# Shaping an antibody against a Bacillaceae helix-turn-helix protein

The target is a helix-turn-helix conjugative transposon-like domain-containing protein from Bacillaceae, possibly just one domain of it. The site covers its N-terminus and neighbouring helices, mixing hydrophobic and charged side chains. All structures and binding effects here are computed, not measured.

Target: MNGLYELTKKVKVSNDNHAISEIVSIFDPKIKSKTRTLDIHAGEDLKQELTIEITKAIKRFDVKRAPSFLEYVNKLINK

Starting antibody Fv: VH: DVQLQESGPSLVKPSQTLSLTCSVTGDSITSHHWSWIRKFPGNRLEYMGYVDLNGKTGYNPSLKSRISITRDTSKNQYYLDLNSVTTEDTATYYCANLLRAYWGQGTLVTVSA VL: DIVLTQSPATLSVTPGNSVSLSCRASQSIDIFLHWYQQKSHESPRLLIKYASQLQSGIPSRFSGSGSGTDFTLSINSVETEDFGMYFCQQSLSELSTFGGGTKLEIK

Co-folded model of the target and the binder:
Amino acid sequence: MNGLYELTKKVKVSNDNHAISEIVSIFDPKIKSKTRTLDIHAGEDLKQELTIEITKAIKRFDVKRAPSFLEYVNKLINK
Amino acid sequence: DVQLQESGPSLVKPSQTLSLTCSVTGDSITSHHWSWIRKFPGNRLEYMGYVDLNGKTGYNPSLKSRISITRDTSKNQYYLDLNSVTTEDTATYYCANLLRAYWGQGTLVTVSA
Amino acid sequence: DIVLTQSPATLSVTPGNSVSLSCRASQSIDIFLHWYQQKSHESPRLLIKYASQLQSGIPSRFSGSGSGTDFTLSINSVETEDFGMYFCQQSLSELSTFGGGTKLEIK
């Protein structure tokens, strides 16, 4: 899997919604862990909010500096 | 159904250029990143480099002065050129789309006088 | 450069027993670690992606764990078809890297 660099490039170059969804799915185990104790509507709202924030982060961060991007995404999920 | 197939010579003399072709079917090479990886005798894998969806490249620094990766979108092919080979470049060469876990079957290239 | 160090280099096991293979990264790669199996004369086969996600079509006796720098591939009840080479691969950086491999062989 040569995933993060290729996927973020697809988002930045072409606004590829499938690539966005695929990036979010990489973090599915973490997101599911955080939403498991929520009711179904709150869990879906949190996932949608995280998708929006991850999309903004992809467009803002330099893909070659992946540690900064990951640090930000992990803070979003864990807050 | 995506398939990758390596082709090229199986024997190359030292100091020559090793040139390989990857033919891709079932998807467009302009839609993804495409990589070259090699496996040495003794089972060590080395990532050599890639060409991205825009035709930009990135190379392993250990190969940087010797490697070139190019593509021909009309043929749906991408290529490896490795200059000034030595016997240490003897390996099985793979083309791959690593994101989708698609690998070619591999081609053994022997560098021998 | 992100260096992946696999241990042990060789692991001898009797079929039916369980084993664990280690991969350590020289710096944090979060969950961007993947496991491959390679048998003689075959291309690498993806087993586990993103540290712990089982690839479609891979038997459930394979599992992965870890994040950051320390990762483990576990094989519960090894079968004769499982013998071969195992590699870890990081996909965090622009240029991917592979571990040195672990050979799983019959005892």

Numbering is sequential along each chain. Each mutant is built on, and compared with, the best design so far, called the baseline.

## 1. Heavy-chain 33 and 98

What do heavy-chain His33Phe and Leu98Ile do together? His33 lies against target Tyr5 and Glu6, and Leu98 against Met1.

The pair is predicted to be neutral and is not kept. Phe33 also reaches target Lys9 and Ile98 still meets Met1, but two hydrogen bonds elsewhere disappear.

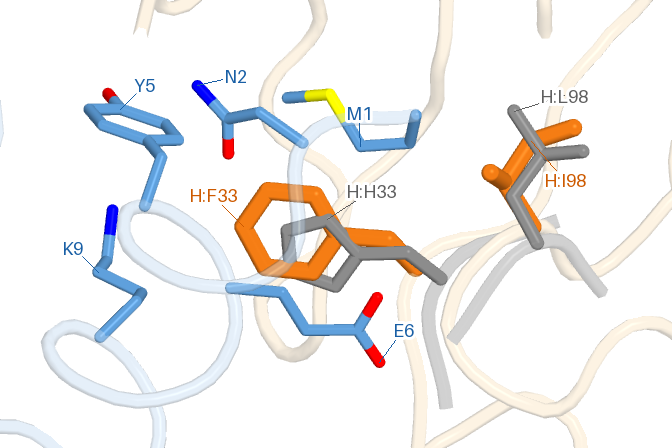
Heavy-chain His33Phe and Leu98Ile near target Met1, Tyr5, Glu6 and Lys9, with old side chains gray, new ones orange and the target blue. These views use one predicted model apiece and draw its polar contacts as dashes; only those that persist from model to model count as bonds in the text.

## 2. Charged and polar positions

How do heavy-chain Asp52Glu and Arg100Phe fare with light-chain His34Leu and Glu94Tyr? The first two originals form salt bridges with target Lys9 and Glu22; the others touch Met1 and Tyr5.

Computed binding goes down sharply. No reliable arrangement emerges, so no single replacement can be blamed.

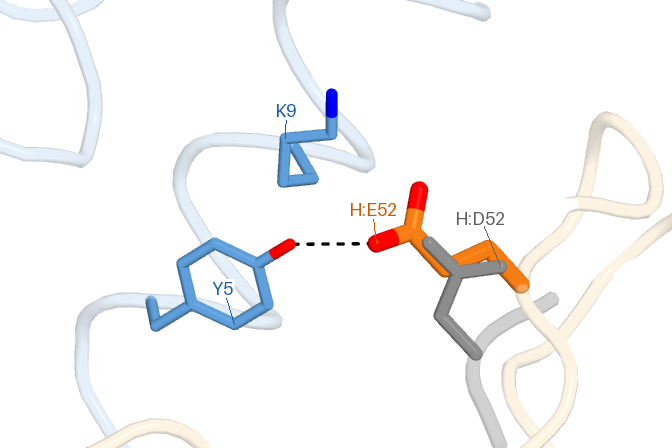
Heavy-chain Asp52Glu with target Tyr5 and Lys9.

## 3. Light-chain 91

What follows from light-chain Ser91Gly? The serine rests against target Asn2.

This is predicted to boost binding and becomes the baseline. Glycine only grazes target Asn2, Gly3 and Leu4, while heavy-chain Leu53 gains contact with Val13. Removing the side chain may let the target's N-terminus settle more comfortably.

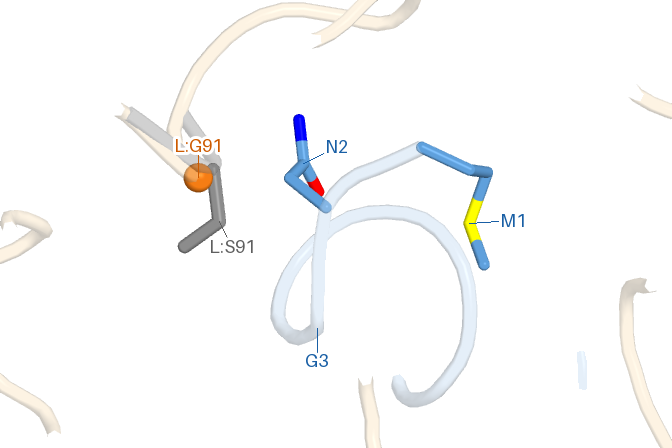
Light-chain Ser91Gly with target Met1, Asn2 and Gly3.

## 4. Light-chain 94

Does light-chain Glu94Gln matter? The glutamate leans on target Tyr5.

The mutant ranks about level, so the baseline stays. Glutamine adds a hydrogen bond to Tyr5, while other contacts come and go. A charge seems unnecessary here.

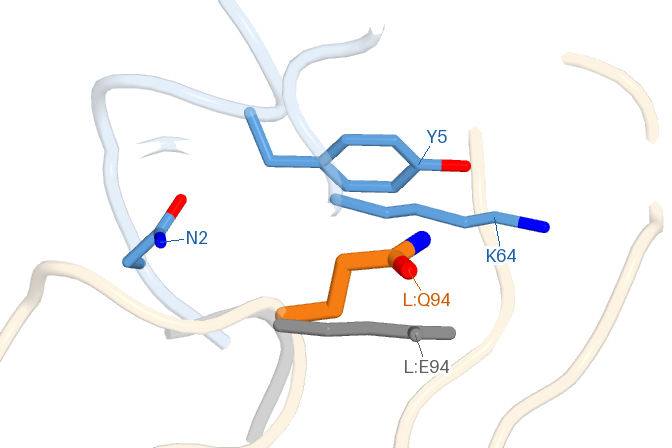
Light-chain Glu94Gln with target Asn2, Tyr5 and Lys64.

## 5. Hydrophobic positions

What happens with heavy-chain Leu99Asn plus light-chain Ile31Leu, Phe32Tyr and Leu92Met? Leu99 covers target Gly3, Glu6 and Leu7, while the light-chain trio collectively touches Leu4, Ile26, Ala66 and Leu70.

The mutant is expected to be a much weaker binder and is dropped. It docks differently, with Asn99 against target His41, Ala42 and Asp45. Disturbing several nonpolar contacts at once may undermine the original fit.

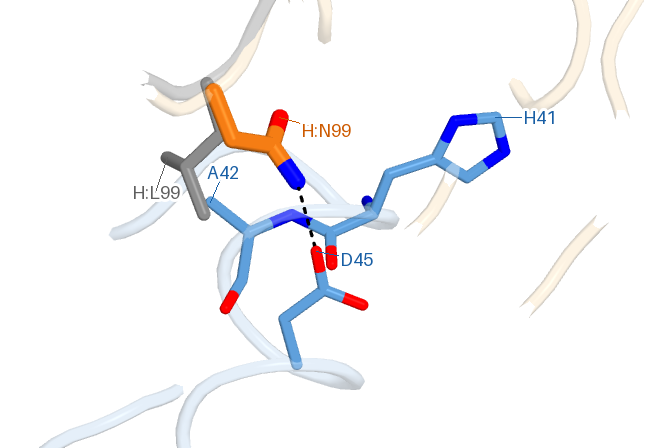
Heavy-chain Leu99Asn with target His41, Ala42 and Asp45, the baseline laid onto the mutant's pose.

## 6. Both Tyr50 residues and other loop positions

Where do heavy-chain Tyr50Asn and Asn97Asp lead alongside light-chain Tyr50Arg and Leu92Phe? Heavy-chain Tyr50 contacts target Met1 and Tyr5, and Asn97 brushes Glu6. Light-chain Tyr50 meets Ile26, and Leu92 meets Ala66 and Leu70.

The set ranks far lower, with no dependable docking. Losing two rings and placing an acid near target Glu6 are plausible, unseparated causes.

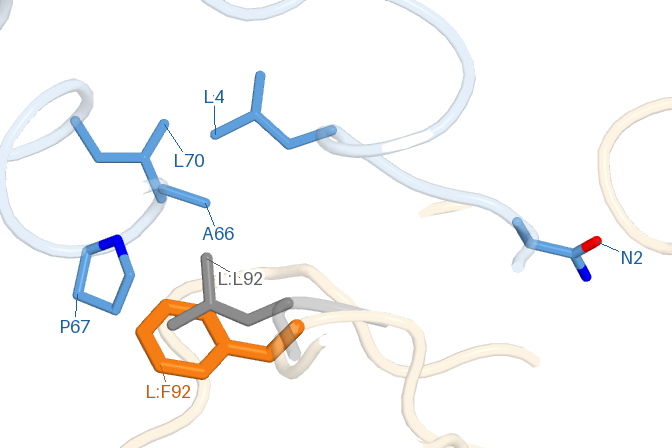
Light-chain Leu92Phe with target Leu4, Ala66, Pro67 and Leu70.

## 7. Heavy-chain 33 and light-chain loops

How does heavy-chain His33Phe combine with light-chain Ile31Pro, Ser93Gly and Glu94Gln? His33 touches target Tyr5 and Glu6, Ile31 touches Ile26, Ser93 skims Asn2, and Glu94 touches Tyr5.

Computed binding goes up, and all four are carried forward. Phe33 adds target Lys9, Pro31 meets Phe27, Gln94 adds Val63, and Gly93 makes no lasting contact. Light-chain Gly91 gains a backbone hydrogen bond with target Leu4. His33Phe and Glu94Gln appeared earlier in neutral mutants, and credit cannot be divided.

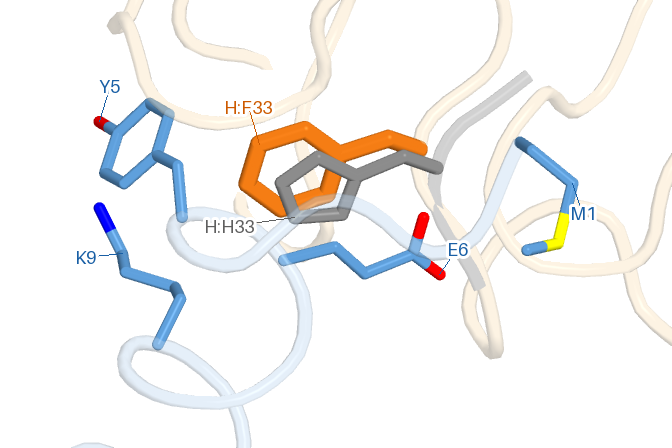
Heavy-chain His33Phe with target Tyr5, Glu6 and Lys9.

## 8. Light-chain 32

What is the effect of light-chain Phe32Glu? The ring sits among target Leu4, Ile26, Phe27 and Leu70.

The replacement is predicted to diminish binding and is discarded. Glutamate merely brushes target Asn2 and Leu4. This oily patch probably suits a broad ring better than a carboxylate, which is costly to strip of water.

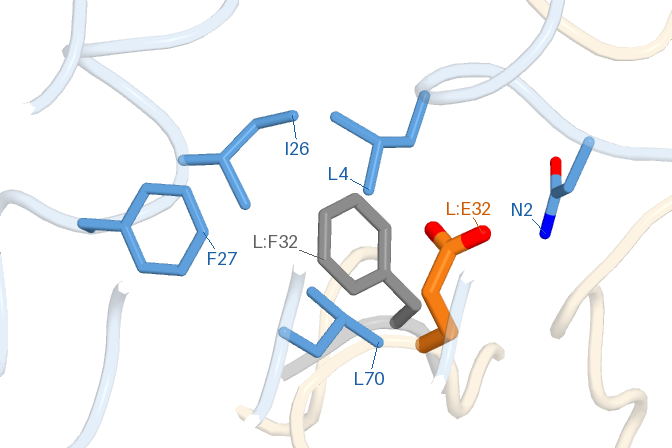
Light-chain Phe32Glu with target Leu4, Ile26, Phe27 and Leu70.

## 9. Heavy-chain 100 and light-chain loops

What if heavy-chain Arg100Ser accompanies light-chain Pro31Ile, Gly91Ser and Gln94Glu? Arg100 pairs with target Glu22, though near the positive Lys10. Pro31 touches Phe27, Gly91 hydrogen-bonds to Leu4, and Gln94 touches Tyr5 and Val63.

The combination is predicted to be strongly deleterious. Ser100 loses the salt bridge, Ile31 shifts to target Ile26, and Glu94 loses Val63, although Ser91 keeps its backbone bond. Both the missing charge pair and the three reversions may contribute.

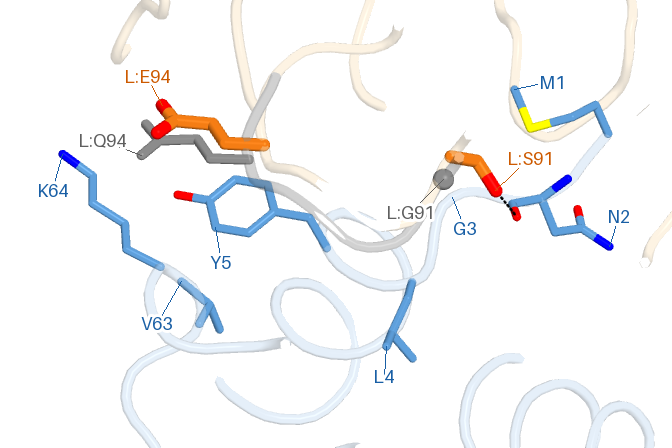
Light-chain Gly91Ser and Gln94Glu with target Met1, Asn2, Leu4, Tyr5 and Val63.

## 10. Light-chain 28 and 53

What comes of light-chain Ser28Thr and Gln53Arg? Ser28 grazes target Leu70, and Gln53 skims Ser25, Ile26 and Pro29.

The mutant ranks higher and becomes the baseline. Thr28 stays peripheral, Arg53 hydrogen-bonds to the backbone of target Ser25, and light-chain Pro31 gains Ile26. Arginine's reach is a plausible explanation, though neither replacement is tested alone.

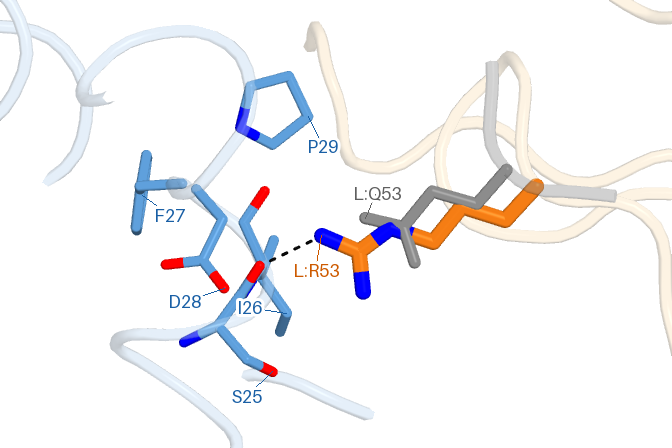
Light-chain Gln53Arg with target Ser25, Ile26 and Pro29.

## 11. Nonpolar and aromatic positions

How does heavy-chain Leu53Asn behave with light-chain Pro31Leu, Tyr50Ala and Leu92Ile? Leu53 lies along target Lys9 and Lys10, Pro31 and Tyr50 touch Ile26, and Leu92 covers Ala66, Pro67 and Leu70.

Computed binding goes down steeply. Asn53 disengages and Ile92 misses target Pro67, while Leu31 and Ala50 still touch Ile26. New polar contacts elsewhere apparently cannot offset the lost packing.

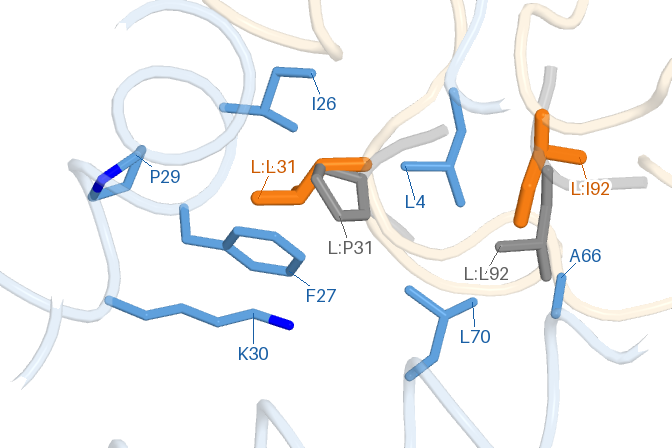
Light-chain Leu92Ile and Pro31Leu with target Ile26, Lys30, Ala66 and Leu70.

## 12. Heavy-chain 33 and light-chain 91

What do heavy-chain Phe33Ile and light-chain Gly91Lys bring? Phe33 spans target Tyr5, Glu6 and Lys9, and Gly91 now forms backbone hydrogen bonds with Met1, Gly3 and Leu4.

A much weaker binder is expected. Ile33 loses target Lys9, and Lys91 presses against Asn2 and Gly3 without those backbone bonds. Crowding at 91 would fit the earlier preference for glycine, but Ile33 may share responsibility.

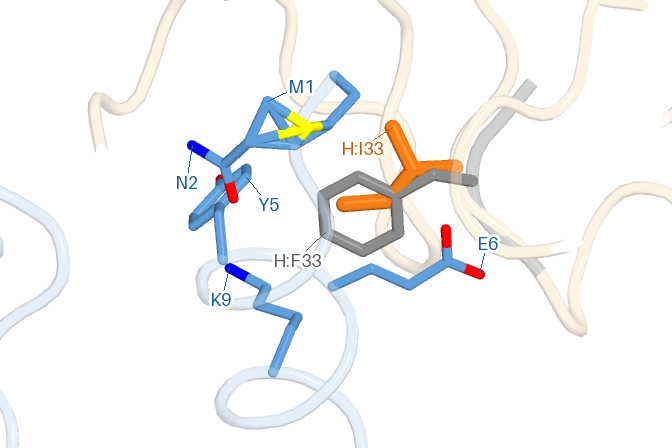
Heavy-chain Phe33Ile with target Tyr5, Glu6 and Lys9.

## 13. Heavy-chain 98

What does heavy-chain Leu98Val change? The leucine contacts target Met1.

It is predicted to diminish binding greatly. Valine still touches Met1, but heavy-chain Asn97 loses its bond to target Glu6, heavy-chain Leu99 loses Gly3, and light-chain Leu92 loses Pro67. Since isoleucine appeared in a neutral mutant, side-chain size may matter for seating the neighbours.

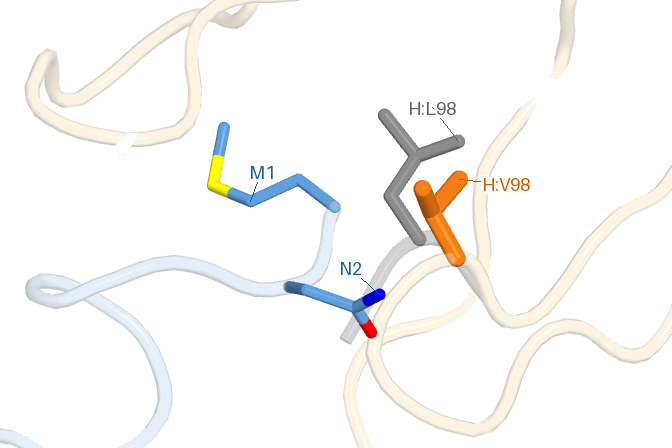
Heavy-chain Leu98Val with target Met1 and Asn2.

## 14. Aromatic and charged positions

How do heavy-chain Phe33Asn, Asp52Phe and Arg100Glu fare with light-chain Arg53Gln? Phe33 covers target Tyr5, Glu6 and Lys9, Asp52 and Arg100 pair with Lys9 and Glu22, and Arg53 bonds to Ser25.

The mutant ranks far lower and has no trustworthy placement. Removing both salt bridges, with an acid potentially facing target Glu22, could contribute.

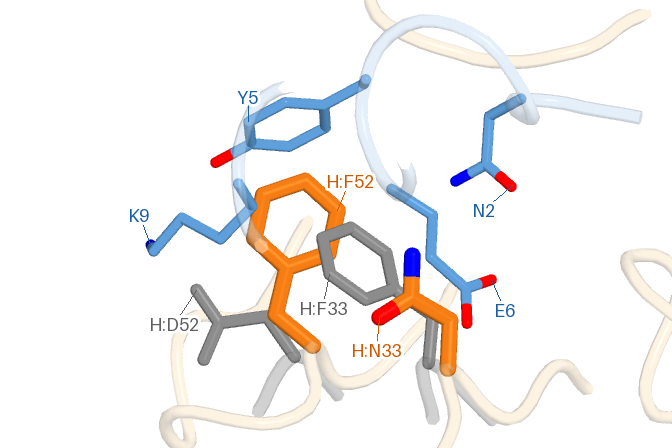
Heavy-chain Phe33Asn and Asp52Phe with target Tyr5, Glu6 and Lys9, the mutant laid onto the baseline's pose.

## 15. Light-chain 31 and 50

What results from light-chain Pro31Ser and Tyr50Asp? Both originals rest on target Ile26.

The pair is predicted to be highly deleterious, and the docking is uncertain. Small polar side chains probably cover isoleucine poorly, and Asp50 might repel target Glu22.

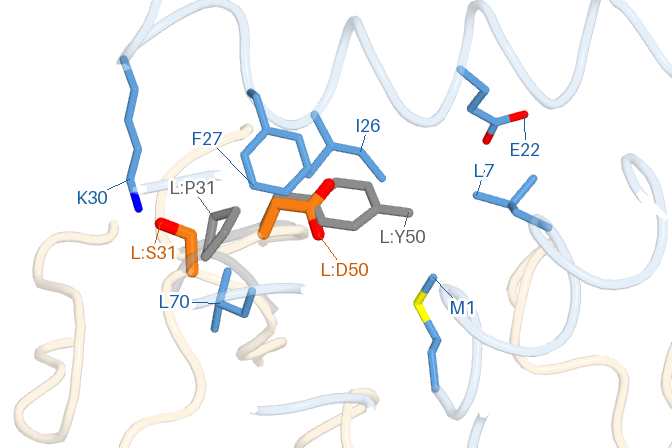
Light-chain Pro31Ser and Tyr50Asp with target Glu22, Ile26 and Phe27, the mutant laid onto the baseline's pose.

## The resulting design

Mutant 10 is the overall best, ranking far higher than the start, with a confidently predicted interface. It carries heavy-chain His33Phe and light-chain Ser28Thr, Ile31Pro, Gln53Arg, Ser91Gly, Ser93Gly and Glu94Gln.

Its sequence: VH: DVQLQESGPSLVKPSQTLSLTCSVTGDSITSHFWSWIRKFPGNRLEYMGYVDLNGKTGYNPSLKSRISITRDTSKNQYYLDLNSVTTEDTATYYCANLLRAYWGQGTLVTVSA VL: DIVLTQSPATLSVTPGNSVSLSCRASQTIDPFLHWYQQKSHESPRLLIKYASRLQSGIPSRFSGSGSGTDFTLSINSVETEDFGMYFCQQGLGQLSTFGGGTKLEIK

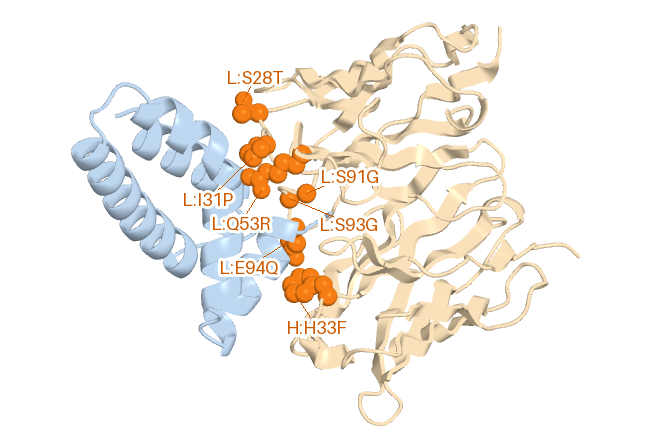
The final complex, target pale blue and binder pale orange, with side chains that differ from the start as orange spheres.

## What this target wants

Single replacements give the clearest guidance. The predictions favor glycine at light-chain 91 beside the target's N-terminus, leucine over valine at heavy-chain 98 against Met1, and phenylalanine over glutamate at light-chain 32 on the patch around Leu4 and Ile26.

Combined replacements suggest, less firmly, keeping nonpolar or aromatic side chains at heavy-chain 33, 50, 53 and 99 and light-chain 31, 50 and 92. They also favor heavy-chain Asp52 and Arg100 opposite target Lys9 and Glu22, and light-chain Arg53 reaching Ser25.

The predictions argue against bulk at light-chain 91, acids on the hydrophobic patch, and removing the heavy-chain salt bridges.